# Reading an antibody interface on a YlxP-like protein

A leucine projects from a helix of the target, a YlxP-like protein, and meets both chains of an antibody Fv. Lysine and arginine side chains follow it along the helical stretch, and a neighbouring loop offers a mix of charged, polar and aromatic groups.

Target sequence: MWIGWIEFDILLGDVQSLKEKRSVVRPLIAEVKRRFDVSVAEVGDHDQYRRTRLGVGLVAADRAHLVEVLAAVERLVAARPEIELLSARQRELHSED

Starting Fv: VH: QVQLQESGPGLVKPSETLSLTCTVSGFSVSDYDLHWVRQAPGKGLEWLGVISQDEPPYYNTPFTSRLTISVDTSKNQFSLKLSSVTAADTAVYYCARLYKHVLDHWGQGTLVTVSS VL: EIVLTQSPDFQSVTPKEKVTITCRASQSVEKFLHWYQQKPDQSPKLLIKHASTLESGIPSRFSGSGSGTDFTLTINSLEAEDAATYYCQQGLSARLTFGQGTKLEIK

Predicted structure:
Amino acid sequence: MWIGWIEFDILLGDVQSLKEKRSVVRPLIAEVKRRFDVSVAEVGDHDQYRRTRLGVGLVAADRAHLVEVLAAVERLVAARPEIELLSARQRELHSED
Amino acid sequence: QVQLQESGPGLVKPSETLSLTCTVSGFSVSDYDLHWVRQAPGKGLEWLGVISQDEPPYYNTPFTSRLTISVDTSKNQFSLKLSSVTAADTAVYYCARLYKHVLDHWGQGTLVTVSS
Amino acid sequence: EIVLTQSPDFQSVTPKEKVTITCRASQSVEKFLHWYQQKPDQSPKLLIKHASTLESGIPSRFSGSGSGTDFTLTINSLEAEDAATYYCQQGLSARLTFGQGTKLEIK
Repeated sequence: MWIGWIEFDILLGDVQSLKEKRSVVRPLIAEVKRRFDVSVAEVGDHDQYRRTRLGVGLVAADRAHLVEVLAAVERLVAARPEIELLSARQRELHSED
Repeated sequence: QVQLQESGPGLVKPSETLSLTCTVSGFSVSDYDLHWVRQAPGKGLEWLGVISQDEPPYYNTPFTSRLTISVDTSKNQFSLKLSSVTAADTAVYYCARLYKHVLDHWGQGTLVTVSS
Repeated sequence: EIVLTQSPDFQSVTPKEKVTITCRASQSVEKFLHWYQQKPDQSPKLLIKHASTLESGIPSRFSGSGSGTDFTLTINSLEAEDAATYYCQQGLSARLTFGQGTKLEIK
């Protein structure tokens, strides 16, 4: 069994309040959940207006499939016009390690 | 016209809960981040916390175990509760609205005295 | 936590003199540094936003400068009504902090 995740460090554009941040971040999380069978959460920088960290994770039998899904999630996140993707850090682990 | 007004008891006994309400007009509590700030007599401004609708509040670290901030959109109000008060909690309490990184509108403030 | 340190804590000033108050942040707050005036028994009043932008209705004798960690509030020709306590405040994040305040009194 493979388990993998990707952590995104995201710069939000012209965000000036927590209310405005929510209107950018919540639709992004919802779209990732709608498009992919993955777990998604905001995992850091909750009190920062212009930064957030998103975590995305899944399990799969096949490493190639896991990597393909995480790459597709990264492309979706990177394509959002209202954000700038600063880094994406992917990890995977096999259950027999 | 943007207005904020604090209300609540001016005297609270030690160990009890301080409870304040901010009533706003000229804007909706659902559209802005809303802050509480206090000032002990002769002292500086102390940030207490912030709430935005449908988000958990964020509190200044010393108050995390005693402070609750909530919003009531139907009444266009937000509130503060501070439990287990002592004389050190005697202060003027302000509610304020955040707009573009600044607290652009403040209430008049209300003095709360903690005394037997 | 971002700590803001003002200087001086207190200053006794003569009308028409130039007054300078500084605010130093423990880490960069970019331009998100704001100045408030508080007179006795009043709520704080916004003077300067985003380091240097004068709030509407504030006299032009007030000005602000700086970015990053070092900021200055200047009153170019002090008037008697400017006797007050002045606070800097950072708004880089939702967790606000204030400087300890600078009290100006008239000689």

Binder residues carry H: for the heavy chain or L: for the light chain, and target residues have no prefix. Numbering runs sequentially along each chain and follows no antibody scheme. The leucine is L18, preceded by Q16 and S17 and followed by the helical K19, R22 and R26. The neighbouring loop runs from H46 to R50.

Each mutant is compared with the template, the best design so far. However believable they look, all structures and outcomes here are computed predictions, and none has been measured.

## The edges of the site and the start of the helix

Q: What do H:Q53→W in CDR-H2 and L:L92→F in CDR-L3 do together?

A: The mutant ranks about level with the template, which stays. H:Q53 hydrogen-bonds to R22 through its backbone, whereas the tryptophan lies against that arginine. L:L92 only grazes Y49, and the phenylalanine grazes Y49 and R50. Elsewhere, H:S52 gains hydrogen bonds to K19 and R22 and H:D54 gains a salt bridge to R26, while H:S30 lets go of K19 and L:S93 of Q48. These gains and losses may cancel.

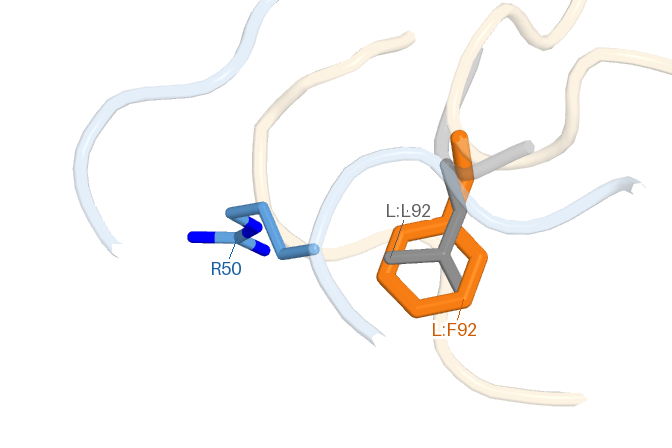
L:L92→F beside R50, with the old side chain in gray, the new one in orange and target residues in blue. Here and below, any dashes link polar atoms that lie close in one sampled model; the text follows the consensus of the predictions, so the two can differ.

Q: How does H:D31→I in CDR-H1 fare?

A: It ranks lower. The aspartate only brushes K19, and the mutant cannot be placed reliably on the target, so direct contacts explain little. An acid may simply suit the surroundings of a lysine better than a branched hydrocarbon does.

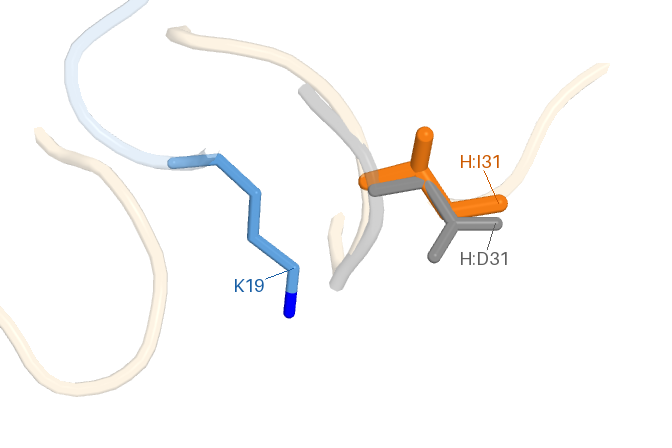
H:D31→I near K19.

Q: What follows from H:D33→N, in the same loop?

A: The mutant ranks far lower. H:D33 rests against S17 and L18 and hydrogen-bonds to the backbone of L18 and K19, but with asparagine no dependable binding geometry emerges. Backbone NH groups at the start of a helix are good partners for a carboxylate. Since asparagine is nearly the same size, the likely loss is the charge and an accepting oxygen.

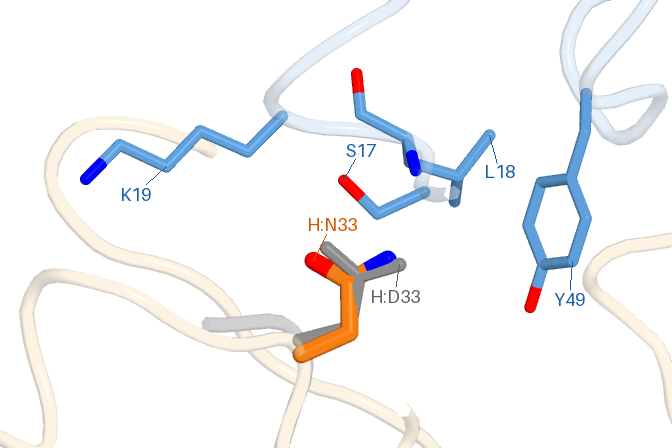
H:D33→N with S17, L18, K19 and Y49.

## CDR-H2, from the arginines to D47

Q: What happens when H:E55→D is paired with L:S93→R?

A: The rank is essentially unchanged, and neither substitution is kept. The shorter acid retains the salt bridges to R22 and R26 but no longer lies along R22. The new arginine keeps the serine's contact with Q48 and adds packing and a salt bridge with D47. H:S52, H:Q53 and H:D54 gain polar contacts with the helical residues, while H:S30 loses its bond to K19. New contacts evidently need not raise a design's rank.

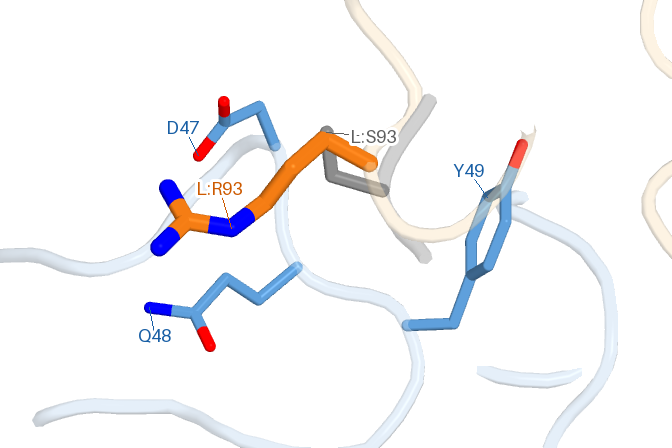
L:S93→R beside D47, Q48 and Y49.

Q: Where does H:Q53→E place the design?

A: It ranks higher and becomes the template. The glutamine's backbone hydrogen bond to R22 goes, and the glutamate hardly reaches that residue, but neighbouring H:D54 gains a salt bridge to R26. The benefit plausibly comes from that bridge and from more negative charge facing the arginines.

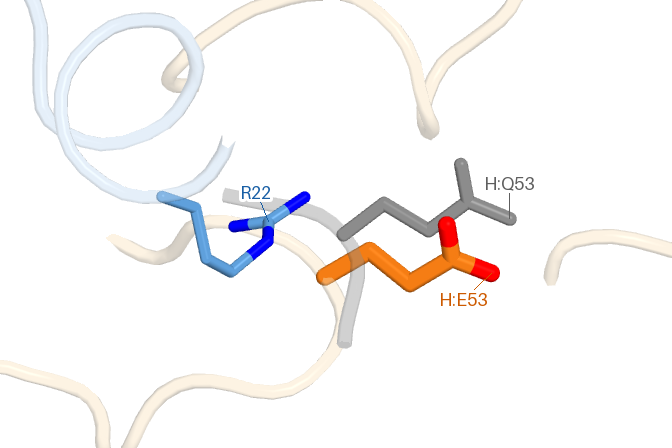
H:Q53→E next to R22.

Q: What is the effect of H:Y58→D, further along CDR-H2?

A: This mutant ranks lower. The tyrosine sits against L18, H46 and D47 and hydrogen-bonds to the backbone of H46. With aspartate, the binder's placement is uncertain. Removing the ring probably uncovers L18, and the new acid may also be repelled by D47.

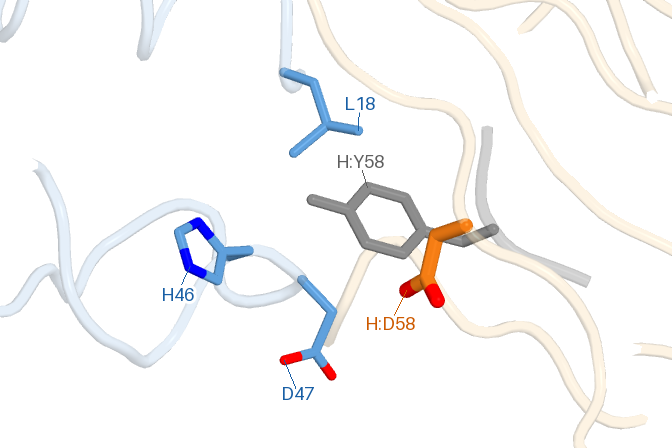
H:Y58→D among L18, H46 and D47.

## Around R50, Q16 and L18

Q: Does L:F32→Y in CDR-L1 move the ranking?

A: It ranks about the same, so phenylalanine stays. The original ring lies against R50, while the tyrosine only skims it. Neither the added hydroxyl nor the looser contact seems to count for much.

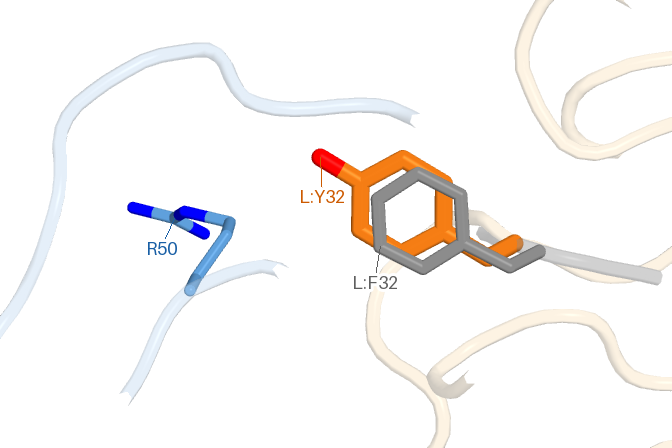
L:F32→Y beside R50.

Q: What comes of combining H:K100→F in CDR-H3 with L:E30→Y in CDR-L1?

A: The pair ranks far lower. In the template, H:K100 leans on Q16 and L:E30 forms a salt bridge with R50. The mutant yields no trustworthy model of the complex. Bulky rings may fit poorly against these polar partners, but the effect cannot be assigned to either substitution.

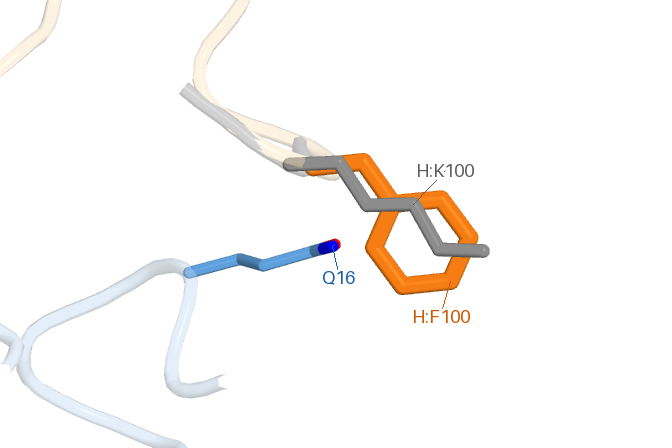
H:K100→F near Q16.

Q: How does L:E30→D compare on its own?

A: It ranks level with the template and is not carried forward. Aspartate keeps the charge but is a methylene shorter, and the salt bridge to R50 fades to a marginal contact. That particular bridge therefore appears dispensable, at least while an acid remains nearby.

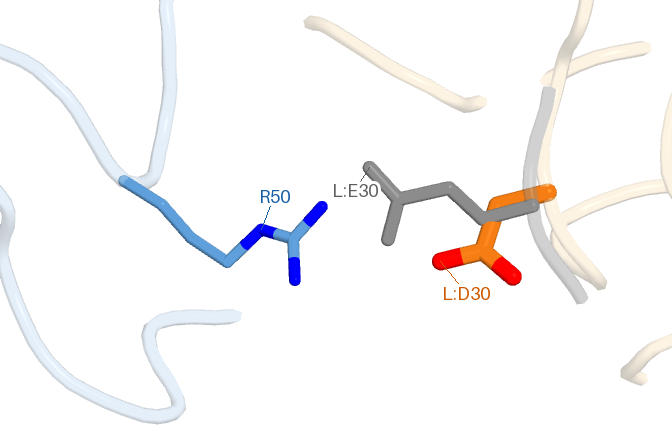
L:E30→D near R50.

Q: What do H:D33→S and H:K100→S do in combination?

A: Together they rank far lower. The template uses H:D33 to hold the backbone of L18 and K19, and H:K100 to touch Q16. With serines there, no reliable arrangement is found. The result with asparagine suggests that losing H:D33 could be enough to explain this, although the lysine's share is unknown.

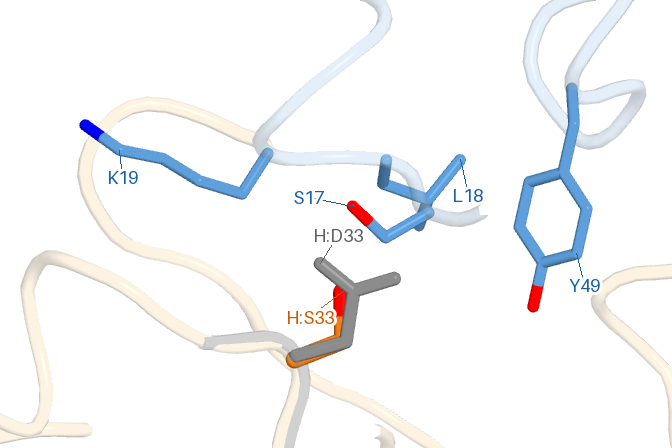
H:D33→S with S17, L18, K19 and Y49, the mutant superimposed on the template's pose.

Q: How do H:Y58→F and, in CDR-H3, H:H101→N fare together?

A: The mutant ranks far higher, and both substitutions enter the template. Phenylalanine keeps the ring against L18, H46 and D47 while giving up the hydrogen bond to H46. The histidine touches Q16 and Y49 and shares a backbone hydrogen bond with Q16, whereas the asparagine simply rests on Q16. H:D54 also loses its backbone bond to R26, and H:K100 its contact with Q16.

These losses do not explain the rise, and neither substitution can take the credit alone. The result does suggest that the ring at H:58 matters more than its hydroxyl.

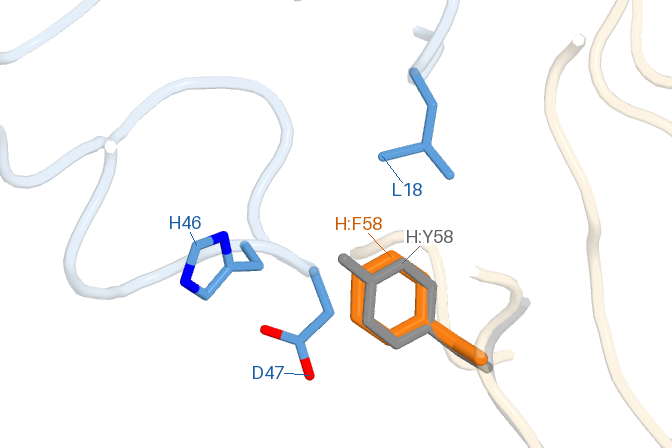
H:Y58→F among L18, H46 and D47.

## CDR-L3 and the loop from H46 to R50

Q: What happens with H:Y32→D in CDR-H1 plus L:S93→D?

A: This pair ranks higher and forms the new template. Neither residue at H:32 touches the target consistently. L:D93 keeps the serine's contact with Q48 and its backbone hydrogen bond to Y49, then adds a side-chain bond to the Y49 backbone and a salt bridge to R50. The backbone of L:L92 now bonds to R50, and H:E53 pairs with R26. Meanwhile, L:E30 loses its bridge to R50 and L:R95 its close packing with D47. The contacts point toward L:D93, but H:D32 may contribute through its charge.

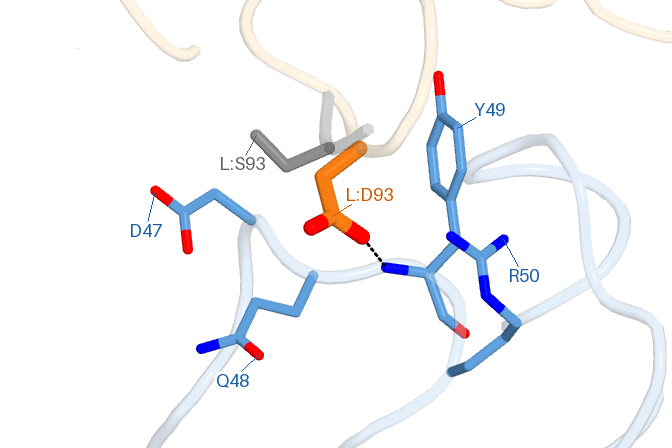
L:S93→D along D47, Q48, Y49 and R50.

Q: What results from the adjacent substitutions L:D93→G and L:A94→K?

A: The design ranks far lower. L:A94 nestles among L18, D47 and Y49, with its backbone hydrogen-bonded to that of D47, and the mutant has no well-defined placement. Lysine may be too large for this space, while glycine removes the side chain that engages Y49 and R50 and may loosen the loop. Either or both could be responsible.

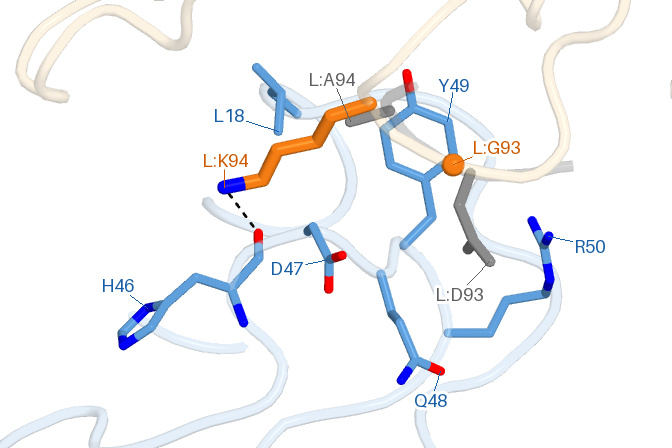
L:D93→G and L:A94→K with L18 and the loop from H46 to R50.

Q: Where does L:R95→K land?

A: It ranks alongside the template, which keeps its arginine. The salt bridge to D47 gives way to a glancing contact from lysine, so this charge pair seems to contribute little.

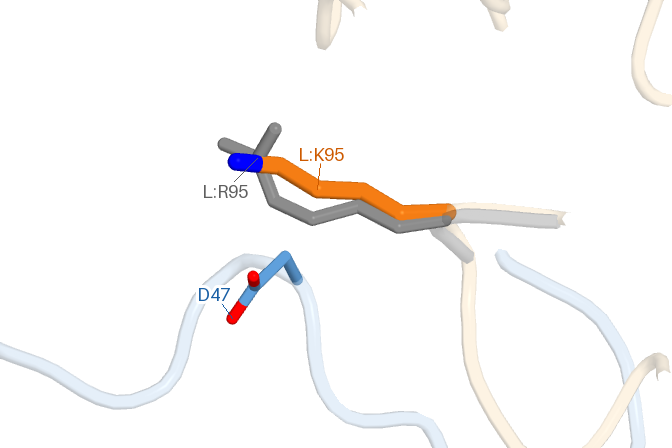
L:R95→K beside D47.

Q: What does L:D93→H do?

A: It ranks lower, and aspartate remains. Histidine still meets Q48 but loses the hydrogen bonds to Y49 and the salt bridge to R50. L:L92 also releases R50, and L:F32 loses a contact with Q16. This single substitution supports the inference that a small acid suits the position.

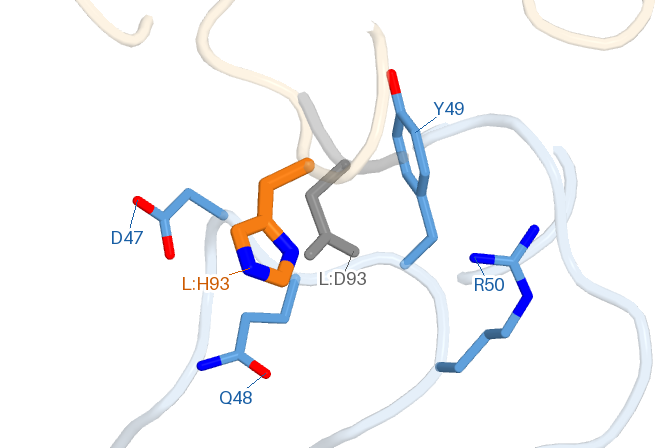
L:D93→H along D47, Q48, Y49 and R50.

## The interface as a whole

The best design of the series carries H:Y32→D, H:Q53→E, H:Y58→F, H:H101→N and L:S93→D. It ranks far higher than the starting Fv, and its interface is predicted with confidence.

Its sequence: VH: QVQLQESGPGLVKPSETLSLTCTVSGFSVSDDDLHWVRQAPGKGLEWLGVISEDEPPFYNTPFTSRLTISVDTSKNQFSLKLSSVTAADTAVYYCARLYKNVLDHWGQGTLVTVSS VL: EIVLTQSPDFQSVTPKEKVTITCRASQSVEKFLHWYQQKPDQSPKLLIKHASTLESGIPSRFSGSGSGTDFTLTINSLEAEDAATYYCQQGLDARLTFGQGTKLEIK

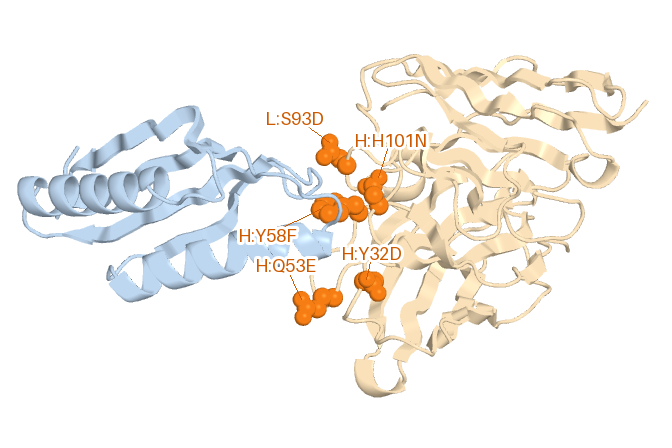
The final complex, with the target in pale blue, the binder in pale orange and side chains that differ from the start as orange spheres.

On the helical side, the predictions favor aspartate at H:33 to meet the backbone of L18 and K19, and acids at H:53, H:54 and H:55 facing R22 and R26. Around L18 they favor nonpolar packing, supplied by H:V50, an aromatic ring at H:58 and the small L:A94. Phenylalanine at H:58 is favored in combination with asparagine at H:101, which hydrogen-bonds to the Q16 backbone in the final model. Along the target's loop, they favor aspartate at L:93 to engage Y49 and R50.

Conservative substitutions at L:30, L:32 and L:95 make little predicted difference. The predictions argue against neutralizing H:D33, placing isoleucine at H:31, exchanging the H:58 ring for an acid, or giving up the acid at L:93. Lysine at L:94 and aromatic rings at H:100 and L:30 also look best avoided, although that evidence comes only from paired substitutions.